Sequence variants of a nanobody against SycN

The target is the type III secretion chaperone SycN from Bradyrhizobium.

Target sequence: MAQLSVMALRVIEAFAGNAGIVAQPAPDFSYGFEFAERGTLSIMAAEDGQRIIVCLSRRPRRSGIAVLKDLLDIAGYDPFSGSMVHAGLAIDGALALAIDMDEPRFDLQSLDEALSRLDELHRSLQ

Starting nanobody, numbered sequentially along the chain, as is the target: EVQLVESGGGLVQPGGSLRLSCAASGFTLSNYAMSWVRQAPGKGLEWIGTIFINGSTYYNPSLKSLVTISRDNSKNTLYLQMNSLRAEDTATYYCAAYPQVGNWLDLTGPAYWGQGTTVTVSS

Backbone model:
Amino acid sequence: MAQLSVMALRVIEAFAGNAGIVAQPAPDFSYGFEFAERGTLSIMAAEDGQRIIVCLSRRPRRSGIAVLKDLLDIAGYDPFSGSMVHAGLAIDGALALAIDMDEPRFDLQSLDEALSRLDELHRSLQ
Amino acid sequence: EVQLVESGGGLVQPGGSLRLSCAASGFTLSNYAMSWVRQAPGKGLEWIGTIFINGSTYYNPSLKSLVTISRDNSKNTLYLQMNSLRAEDTATYYCAAYPQVGNWLDLTGPAYWGQGTTVTVSS
Repeated sequence: MAQLSVMALRVIEAFAGNAGIVAQPAPDFSYGFEFAERGTLSIMAAEDGQRIIVCLSRRPRRSGIAVLKDLLDIAGYDPFSGSMVHAGLAIDGALALAIDMDEPRFDLQSLDEALSRLDELHRSLQ
Repeated sequence: EVQLVESGGGLVQPGGSLRLSCAASGFTLSNYAMSWVRQAPGKGLEWIGTIFINGSTYYNPSLKSLVTISRDNSKNTLYLQMNSLRAEDTATYYCAAYPQVGNWLDLTGPAYWGQGTTVTVSS
């Protein structure tokens, strides 16, 4: 399993510092952040070691198969972020939306923008 | 060559039970989140459930009481046990291997799919 680079870790630590928390790695080498309303943010290296995966997981207000279909309808190329949006299902049943980006493009601004866009997309499923 | 091959389909009476198998070759099944999906004639795909790398299972709520997903890592094989079958369970059943990213399954990432096995529930 690929690990986050030193540069990516510095970005994550800066993000955590702005939020007033200490970044802690999970056993799978991802870094997680829990927000009261936005959900759980997870950041990890892709298997190829070349890209960073930024995932926001949130339990939707709606339940059932219909919300899963709506989730999959918003996946794909997102012209607003200029990124591919991935959709999935977390182990605990929360909906997952993720943006991956090339590691050199991963910085504090790109992370903030990805989080904001993923939050917006999750809200559209409410 | 990577393959998923489903088997165990066929004709079954209403109220009956059936166990489907999905044999993986060319990759290690336990390194993927594995899903069962079905497609009734003339209908779209319906997700049945997923077994994650750690063995946890999550099911379509409407099917949860009727199905059980398991795997045998030594045989590199995924199973679907179906009980109390009804005519609406008539479908082609597929297994799929999806990438697991941390604690979530990427339904839109690259995946391996089998060719399916057909189950017909009829008197």

Every structure and binding effect described here is a computational prediction, not a measurement.

1. The starting design is the first template, and the first variant is F52L + G102F. Binder F52, in CDR2, rests on target A90 and I91, while G102, in CDR3, only grazes target D28 and M44. With F52→L + G102→F, predicted binding weakens, so the template stays. No reliable pose emerges. Losing the ring at 52 or crowding the loop at 102 could each be responsible.

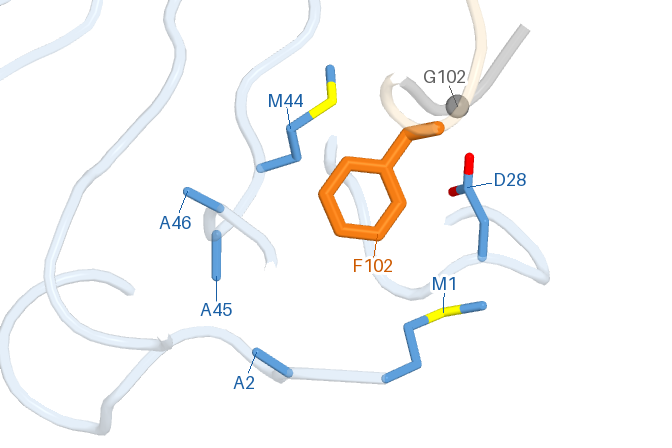
G102→F near target D28 and M44, with the old side chain in gray, the new one in orange and target residues in blue. Dashes in these pictures mark polar contacts in a single prediction; the description keeps to bonds found in a majority of the models.

2. T108→H changes a CDR3 threonine that touches target A75 and A87 and hydrogen-bonds to the A87 backbone through both its own backbone and its hydroxyl. The mutation is predicted to make the nanobody bind worse and is dropped. The new pose is too uncertain to interpret, but an imidazole ring is plausibly too large to take the place of a hydroxyl held against a strand.

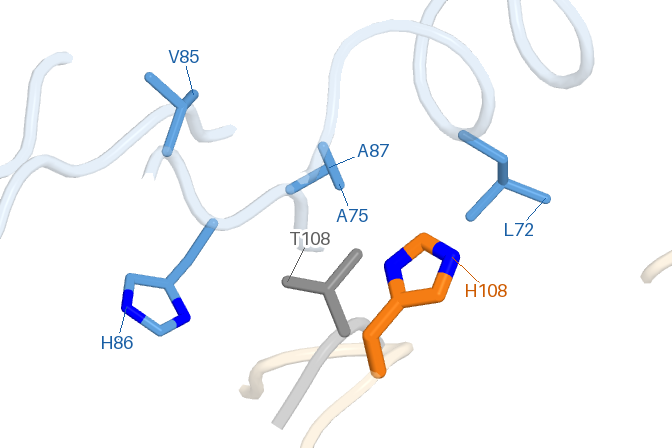
T108→H beside target A75, H86 and A87.

3. L105→V + T108→S shortens two CDR3 side chains. Binder L105 forms a backbone hydrogen bond with target L89, and T108 lies against target A75 and A87. For this variant, the computed strength of binding grows, and it becomes the template. V105 keeps the backbone bond and also packs against L89, while S108 keeps both bonds to A87 but gives up the threonine's packing. Elsewhere, binder Y58 gains a hydrogen bond to the target I91 backbone, and binder L107 leaves target L72. Valine's preference for extended backbones may suit pairing with the target strand, although neither mutation is tested alone.

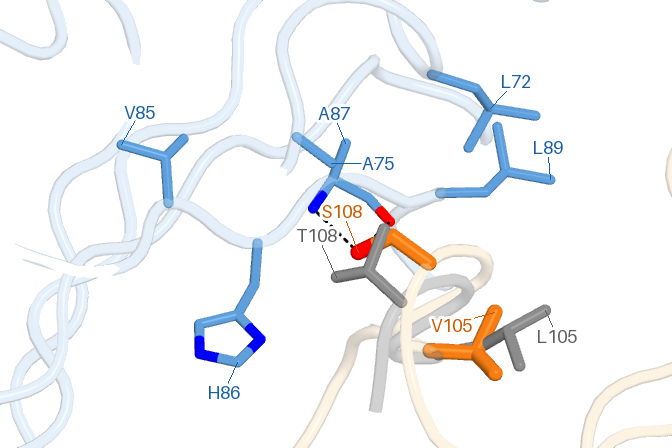
L105→V + T108→S along target A75, H86, A87 and L89.

4. D106→Q replaces a CDR3 aspartate that lies against target H86 and hydrogen-bonds to it. Upon this mutation, the complex is expected to form less readily, and the template keeps D106. Glutamine makes the same kinds of contact, so these alone do not explain the loss. A short, negatively charged side chain may be a better partner for the histidine than a longer, neutral amide.

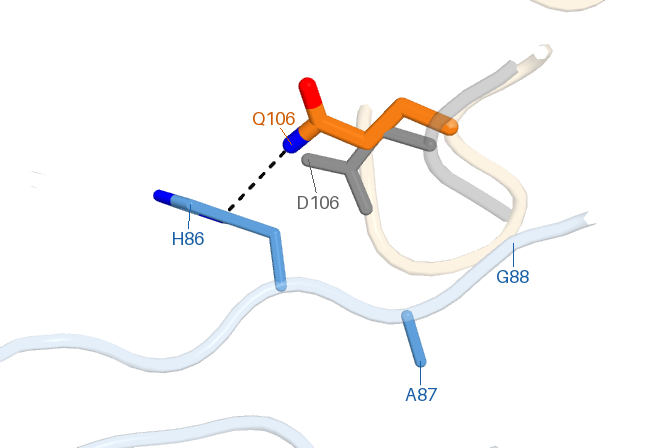
D106→Q next to target H86, A87 and G88.

5. D106→M puts a nonpolar side chain in place of the same partner of target H86. Probably, this leaves the binder holding the target less tightly in the model, and it is not kept. Methionine still touches H86, but the hydrogen bond is gone. Taken with the glutamine result, this suggests that aspartate offers something beyond mere contact, perhaps its charge or its geometry.

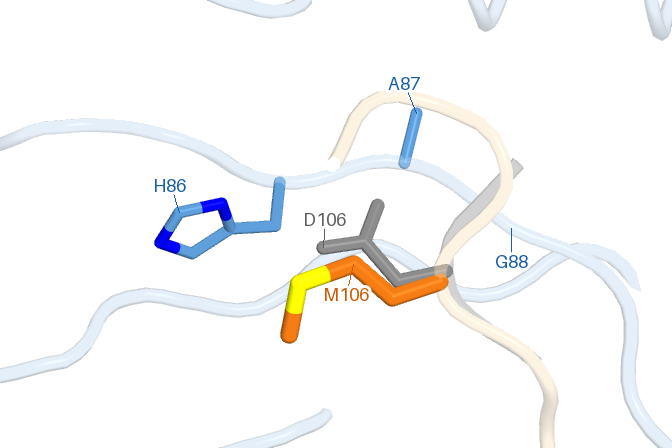
D106→M next to target H86, A87 and G88.

6. N54→W enlarges a CDR2 residue that leans on target I91. With N54→W, modelled binding weakens, and the template is unchanged. The tryptophan spreads over target L89, A90 and I91, while binder V105 loses its packing against L89. The large ring may disturb how its neighbours sit. Covering more of the target does not guarantee a better fit.

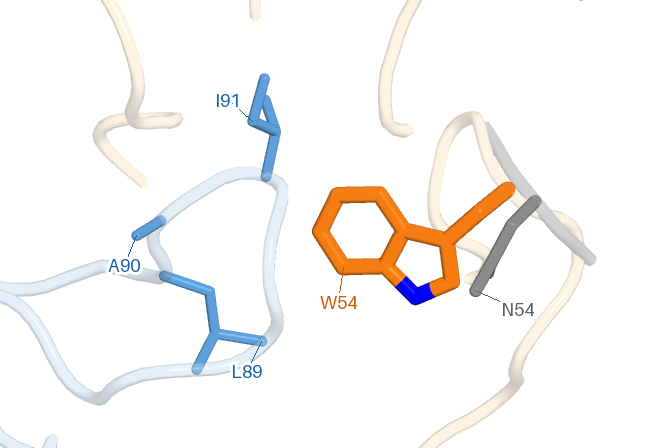
N54→W near target L89, A90 and I91, with the old binder laid onto the new pose.

7. N103→H + L107→I alters two CDR3 residues that pair with the target backbone. Binder N103 bonds to and touches target I91, and L107 bonds to target A87 and rests on G88. The pair is predicted to make the nanobody bind far worse and is discarded. Both backbone bonds survive and I107 reaches target L72, but H103 does not pack against I91, and binder V105 loses its packing against target L89. Altered side-chain shapes may strain the loop, though the blame cannot be assigned to either mutation.

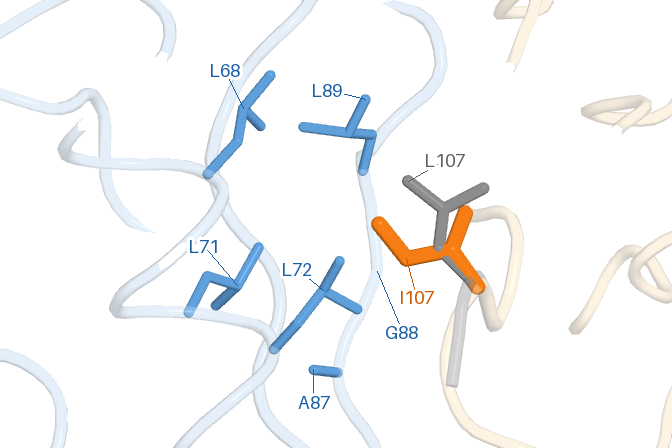
L107→I among target L68, L72, A87 and G88.

8. G102→F now appears alone, at the binder glycine that skims target D28 and M44. For this variant, the predicted strength of binding shrinks, so glycine stays. The ring settles against D28, and binder V105 again loses its packing against target L89. A carboxylate is a poor neighbour for a hydrophobic ring, and the loop may also need glycine's backbone freedom.

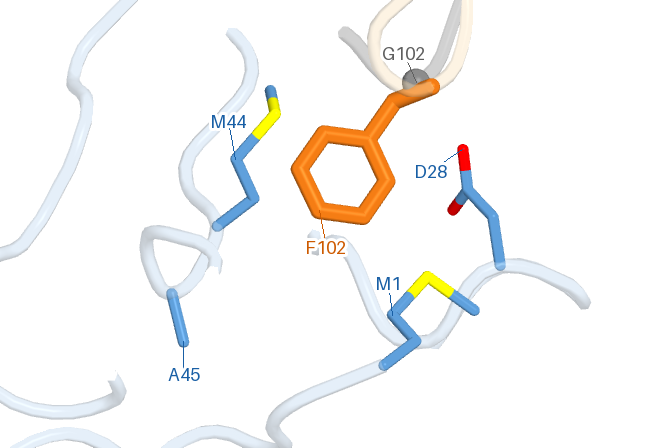
G102→F beside target D28, M44 and A45.

9. N103→Y + W104→L changes adjacent CDR3 residues. Binder N103 contacts target I91, and W104 covers target C55, G88, A90, A96 and A98. Upon these mutations, the complex is expected to form far less readily, and both are dropped. The model cannot place the binder with confidence. Those small target side chains probably leave a hollow that an indole fills and leucine cannot, but the tyrosine may contribute to the loss too.

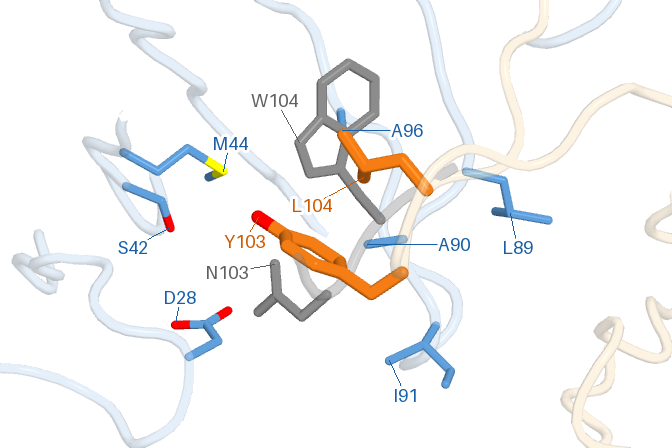
N103→Y + W104→L near target M44, A90, I91 and A96.

10. T50→Y lengthens a CDR2 residue that only brushes target L89. Probably, the mutation leaves the binder holding the target about as tightly in the model, and the template keeps T50. Y50 packs against L89 and binder W104 gains contact with target H86. However, binder F52 and V105 lose their packing against L89, and Y58 loses its bond to target I91. The tyrosine seems to trade one set of contacts for another.

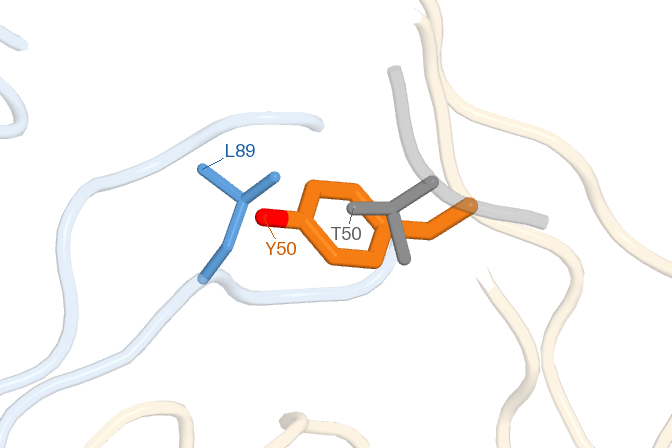
T50→Y beside target L89.

11. A33→G removes a methyl group from a CDR1 residue with no lasting target contact. With A33→G, predicted binding improves, and this variant becomes the template. G33 has no steady contact either. Binder W104 gains target H86 and loses G88, binder Y58 loses its bond to target I91, and binder V105 loses its packing against target L89. These shifts do not explain the gain, which may arise indirectly from how the binder's loops settle.

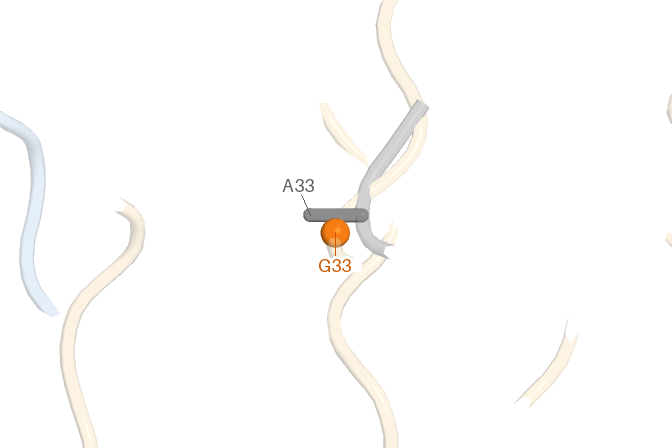
A33→G, with no target residue close enough to be drawn.

12. F52→P + D106→Q affects two loops. In this template, binder F52 lies across target L89, A90 and I91, and D106 bonds to target H86. The combination is predicted to make the nanobody bind far worse and is not carried forward. No dependable pose is available. D106→Q is already unfavorable alone in variant 4, and proline may add to the cost by removing the aromatic surface and constraining the CDR2 backbone.

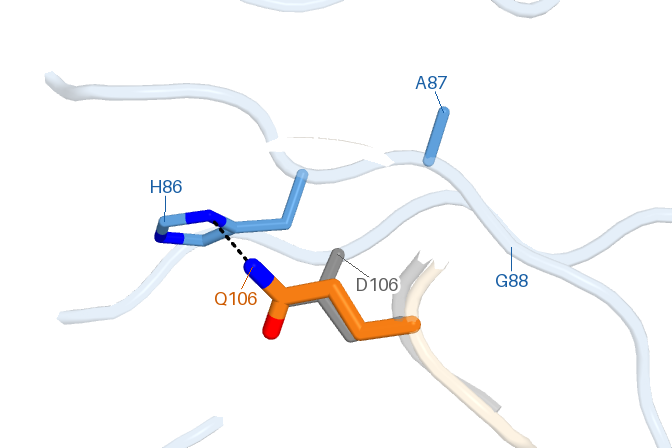
D106→Q facing target H86, A87 and G88.

13. F52→W + G102→I adds bulk both at the binder ring covering target L89 to I91 and at the glycine near target D28 and M44. For this variant, the computed strength of binding shrinks sharply, and the template stands. The pose is uncertain. Trouble at 102 would agree with variant 8, but tryptophan may also be too large for position 52.

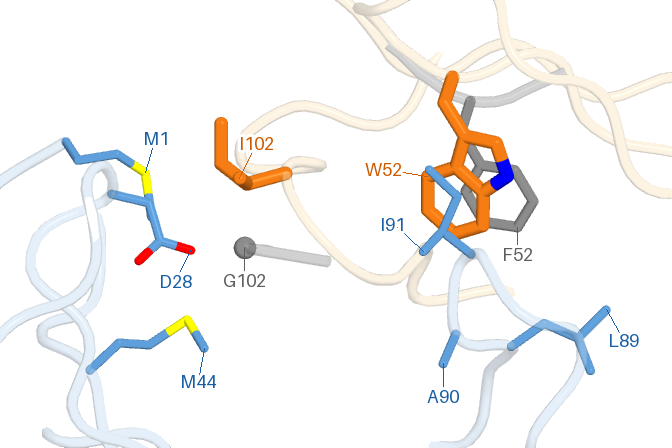
F52→W + G102→I with target D28, M44, L89, A90 and I91.

14. Y58→R replaces a CDR2 tyrosine that rests on target L89 and G93. Upon Y58→R, the complex is expected to form more readily, and the variant becomes the template. Arginine keeps both contacts, adds target D92, and hydrogen-bonds to the backbones of I91 and D92. Binder W104 also regains target G88. The likely advantage is that arginine's long stem preserves the packing while its guanidinium group donates hydrogen bonds to the target loop. The negative charge of D92 may help as well.

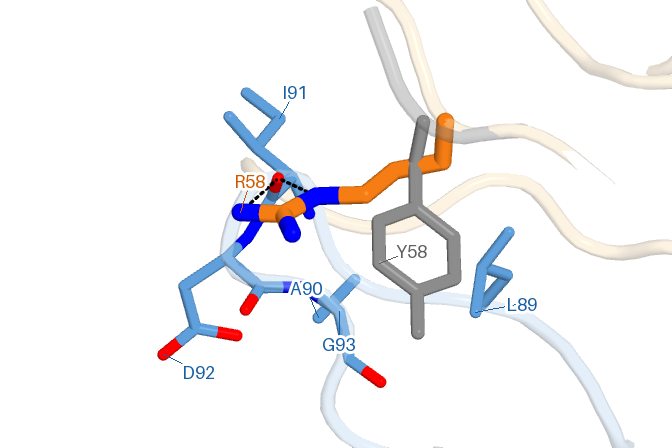
Y58→R beside target L89, I91, D92 and G93.

15. S56→Y + D106→L changes a CDR2 serine at the fringe of target I91 and the binder aspartate bonded to target H86. With this pair, modelled binding weakens greatly, and neither mutation is kept. Y56 packs against I91, L106 touches H86 without a hydrogen bond, and binder R58 loses target L89. The missing polar contact recalls D106→M and is a likely cause, though the tyrosine's share is unknown.

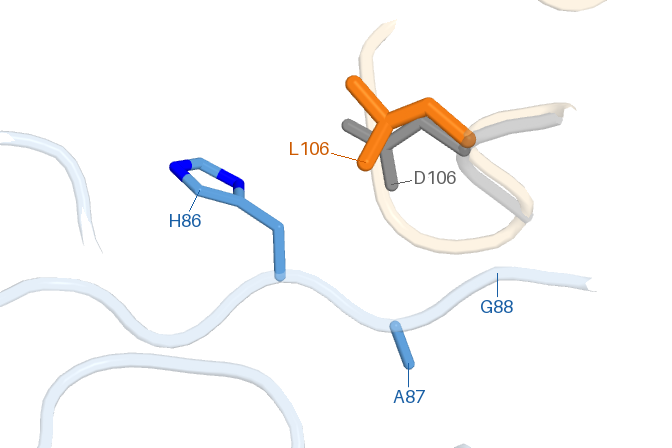
D106→L next to target H86, A87 and G88.

16. G109→S adds a small polar side chain at a CDR3 position that has no consistent contact with the target. The mutation is predicted to make the nanobody bind better and joins the template. S109 hydrogen-bonds to target H86, which binder D106 also engages. The gain plausibly comes from giving this histidine another polar partner with very little added bulk.

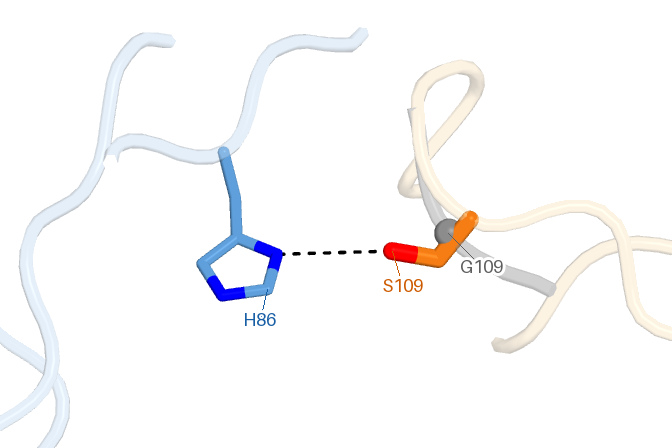
G109→S beside target H86.

17. S56→N + V101→I modestly enlarges two binder residues. S56 grazes target I91, and V101, in CDR3, sits on target I53. For this variant, the predicted strength of binding persists at about the same level, so the template is retained. N56 now packs against I91, and I101 stays on I53. Both sites appear to accept a little more volume without benefit, unless opposing effects cancel.

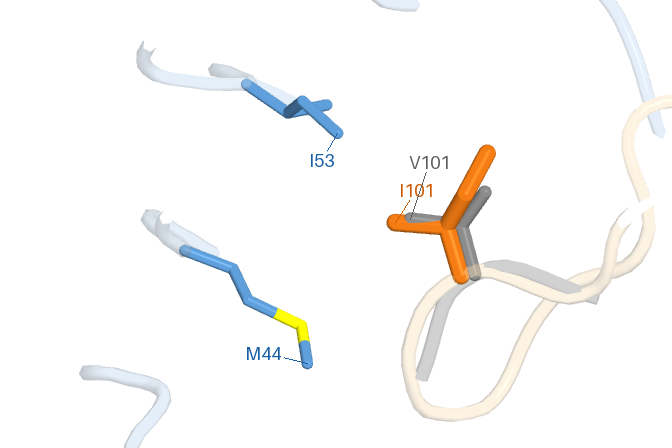
V101→I near target M44 and I53.

18. F52→M + D106→L replaces the binder ring over target L89, A90 and I91, together with the aspartate that bonds to target H86. Upon these mutations, the complex is expected to form far less readily, and the template stays. There is no trustworthy pose to inspect. Leucine's side chain cannot hydrogen-bond to the histidine, and flexible methionine may cover the nonpolar patch less well than phenylalanine, so both could contribute.

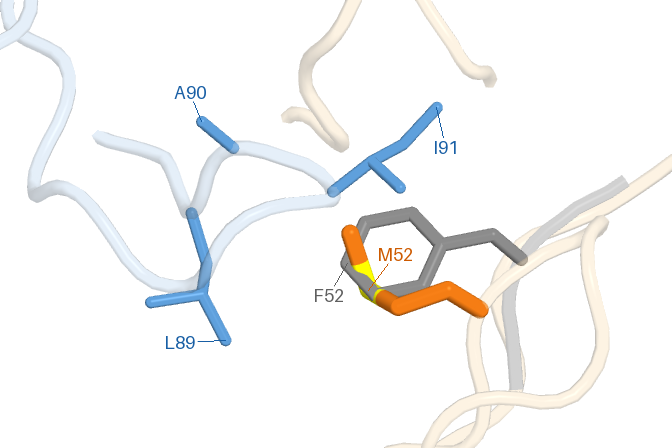
F52→M beside target L89, A90 and I91.

The best design overall is variant 16, which carries A33→G + Y58→R + L105→V + T108→S + G109→S. It is predicted to bind far better than the starting design, and its interface is modelled with confidence.

Final sequence: EVQLVESGGGLVQPGGSLRLSCAASGFTLSNYGMSWVRQAPGKGLEWIGTIFINGSTRYNPSLKSLVTISRDNSKNTLYLQMNSLRAEDTATYYCAAYPQVGNWVDLSSPAYWGQGTTVTVSS

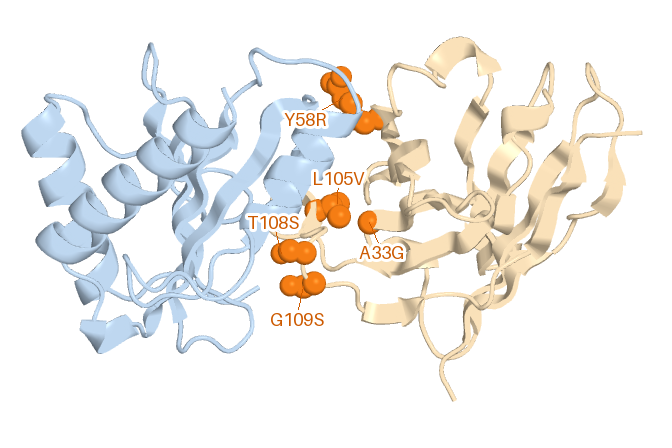
The whole final complex, with the target in pale blue, the binder in pale orange and the side chains that differ from the start as orange spheres.

The predictions favor a binder whose CDR3 runs along target H86 to I91, with backbone hydrogen bonds from binder N103 to target I91, from V105 to L89, and from L107 and S108 to A87. Within that loop, the favored design has a large aromatic at 104 over the target's small strand residues and an aliphatic side chain at 101 on target I53. Compact valine at 105 and serine at 108 are favored as a pair. Target H86 is best served by short polar partners, aspartate at binder position 106 and serine at 109.

Outside CDR3, the predictions favor keeping binder F52 over target L89 to I91, although its replacements are only tested alongside other mutations. They favor arginine at 58 to bond to the target loop backbone, even though the like-charged target R59 is close, and glycine at 33, for reasons the contacts do not reveal. The binder framework completes the interface, with W47 on target I65, L68 and L89, N60 on I65, and P61 on G64.

The changes to avoid, according to the predictions, are bulky rings at binder positions 54, 102 and 108, neutral or nonpolar replacements for D106, and the paired substitutions tried at 103 with 104 or 107. In these models, the target rewards well-placed hydrogen bonds more than added hydrophobic bulk.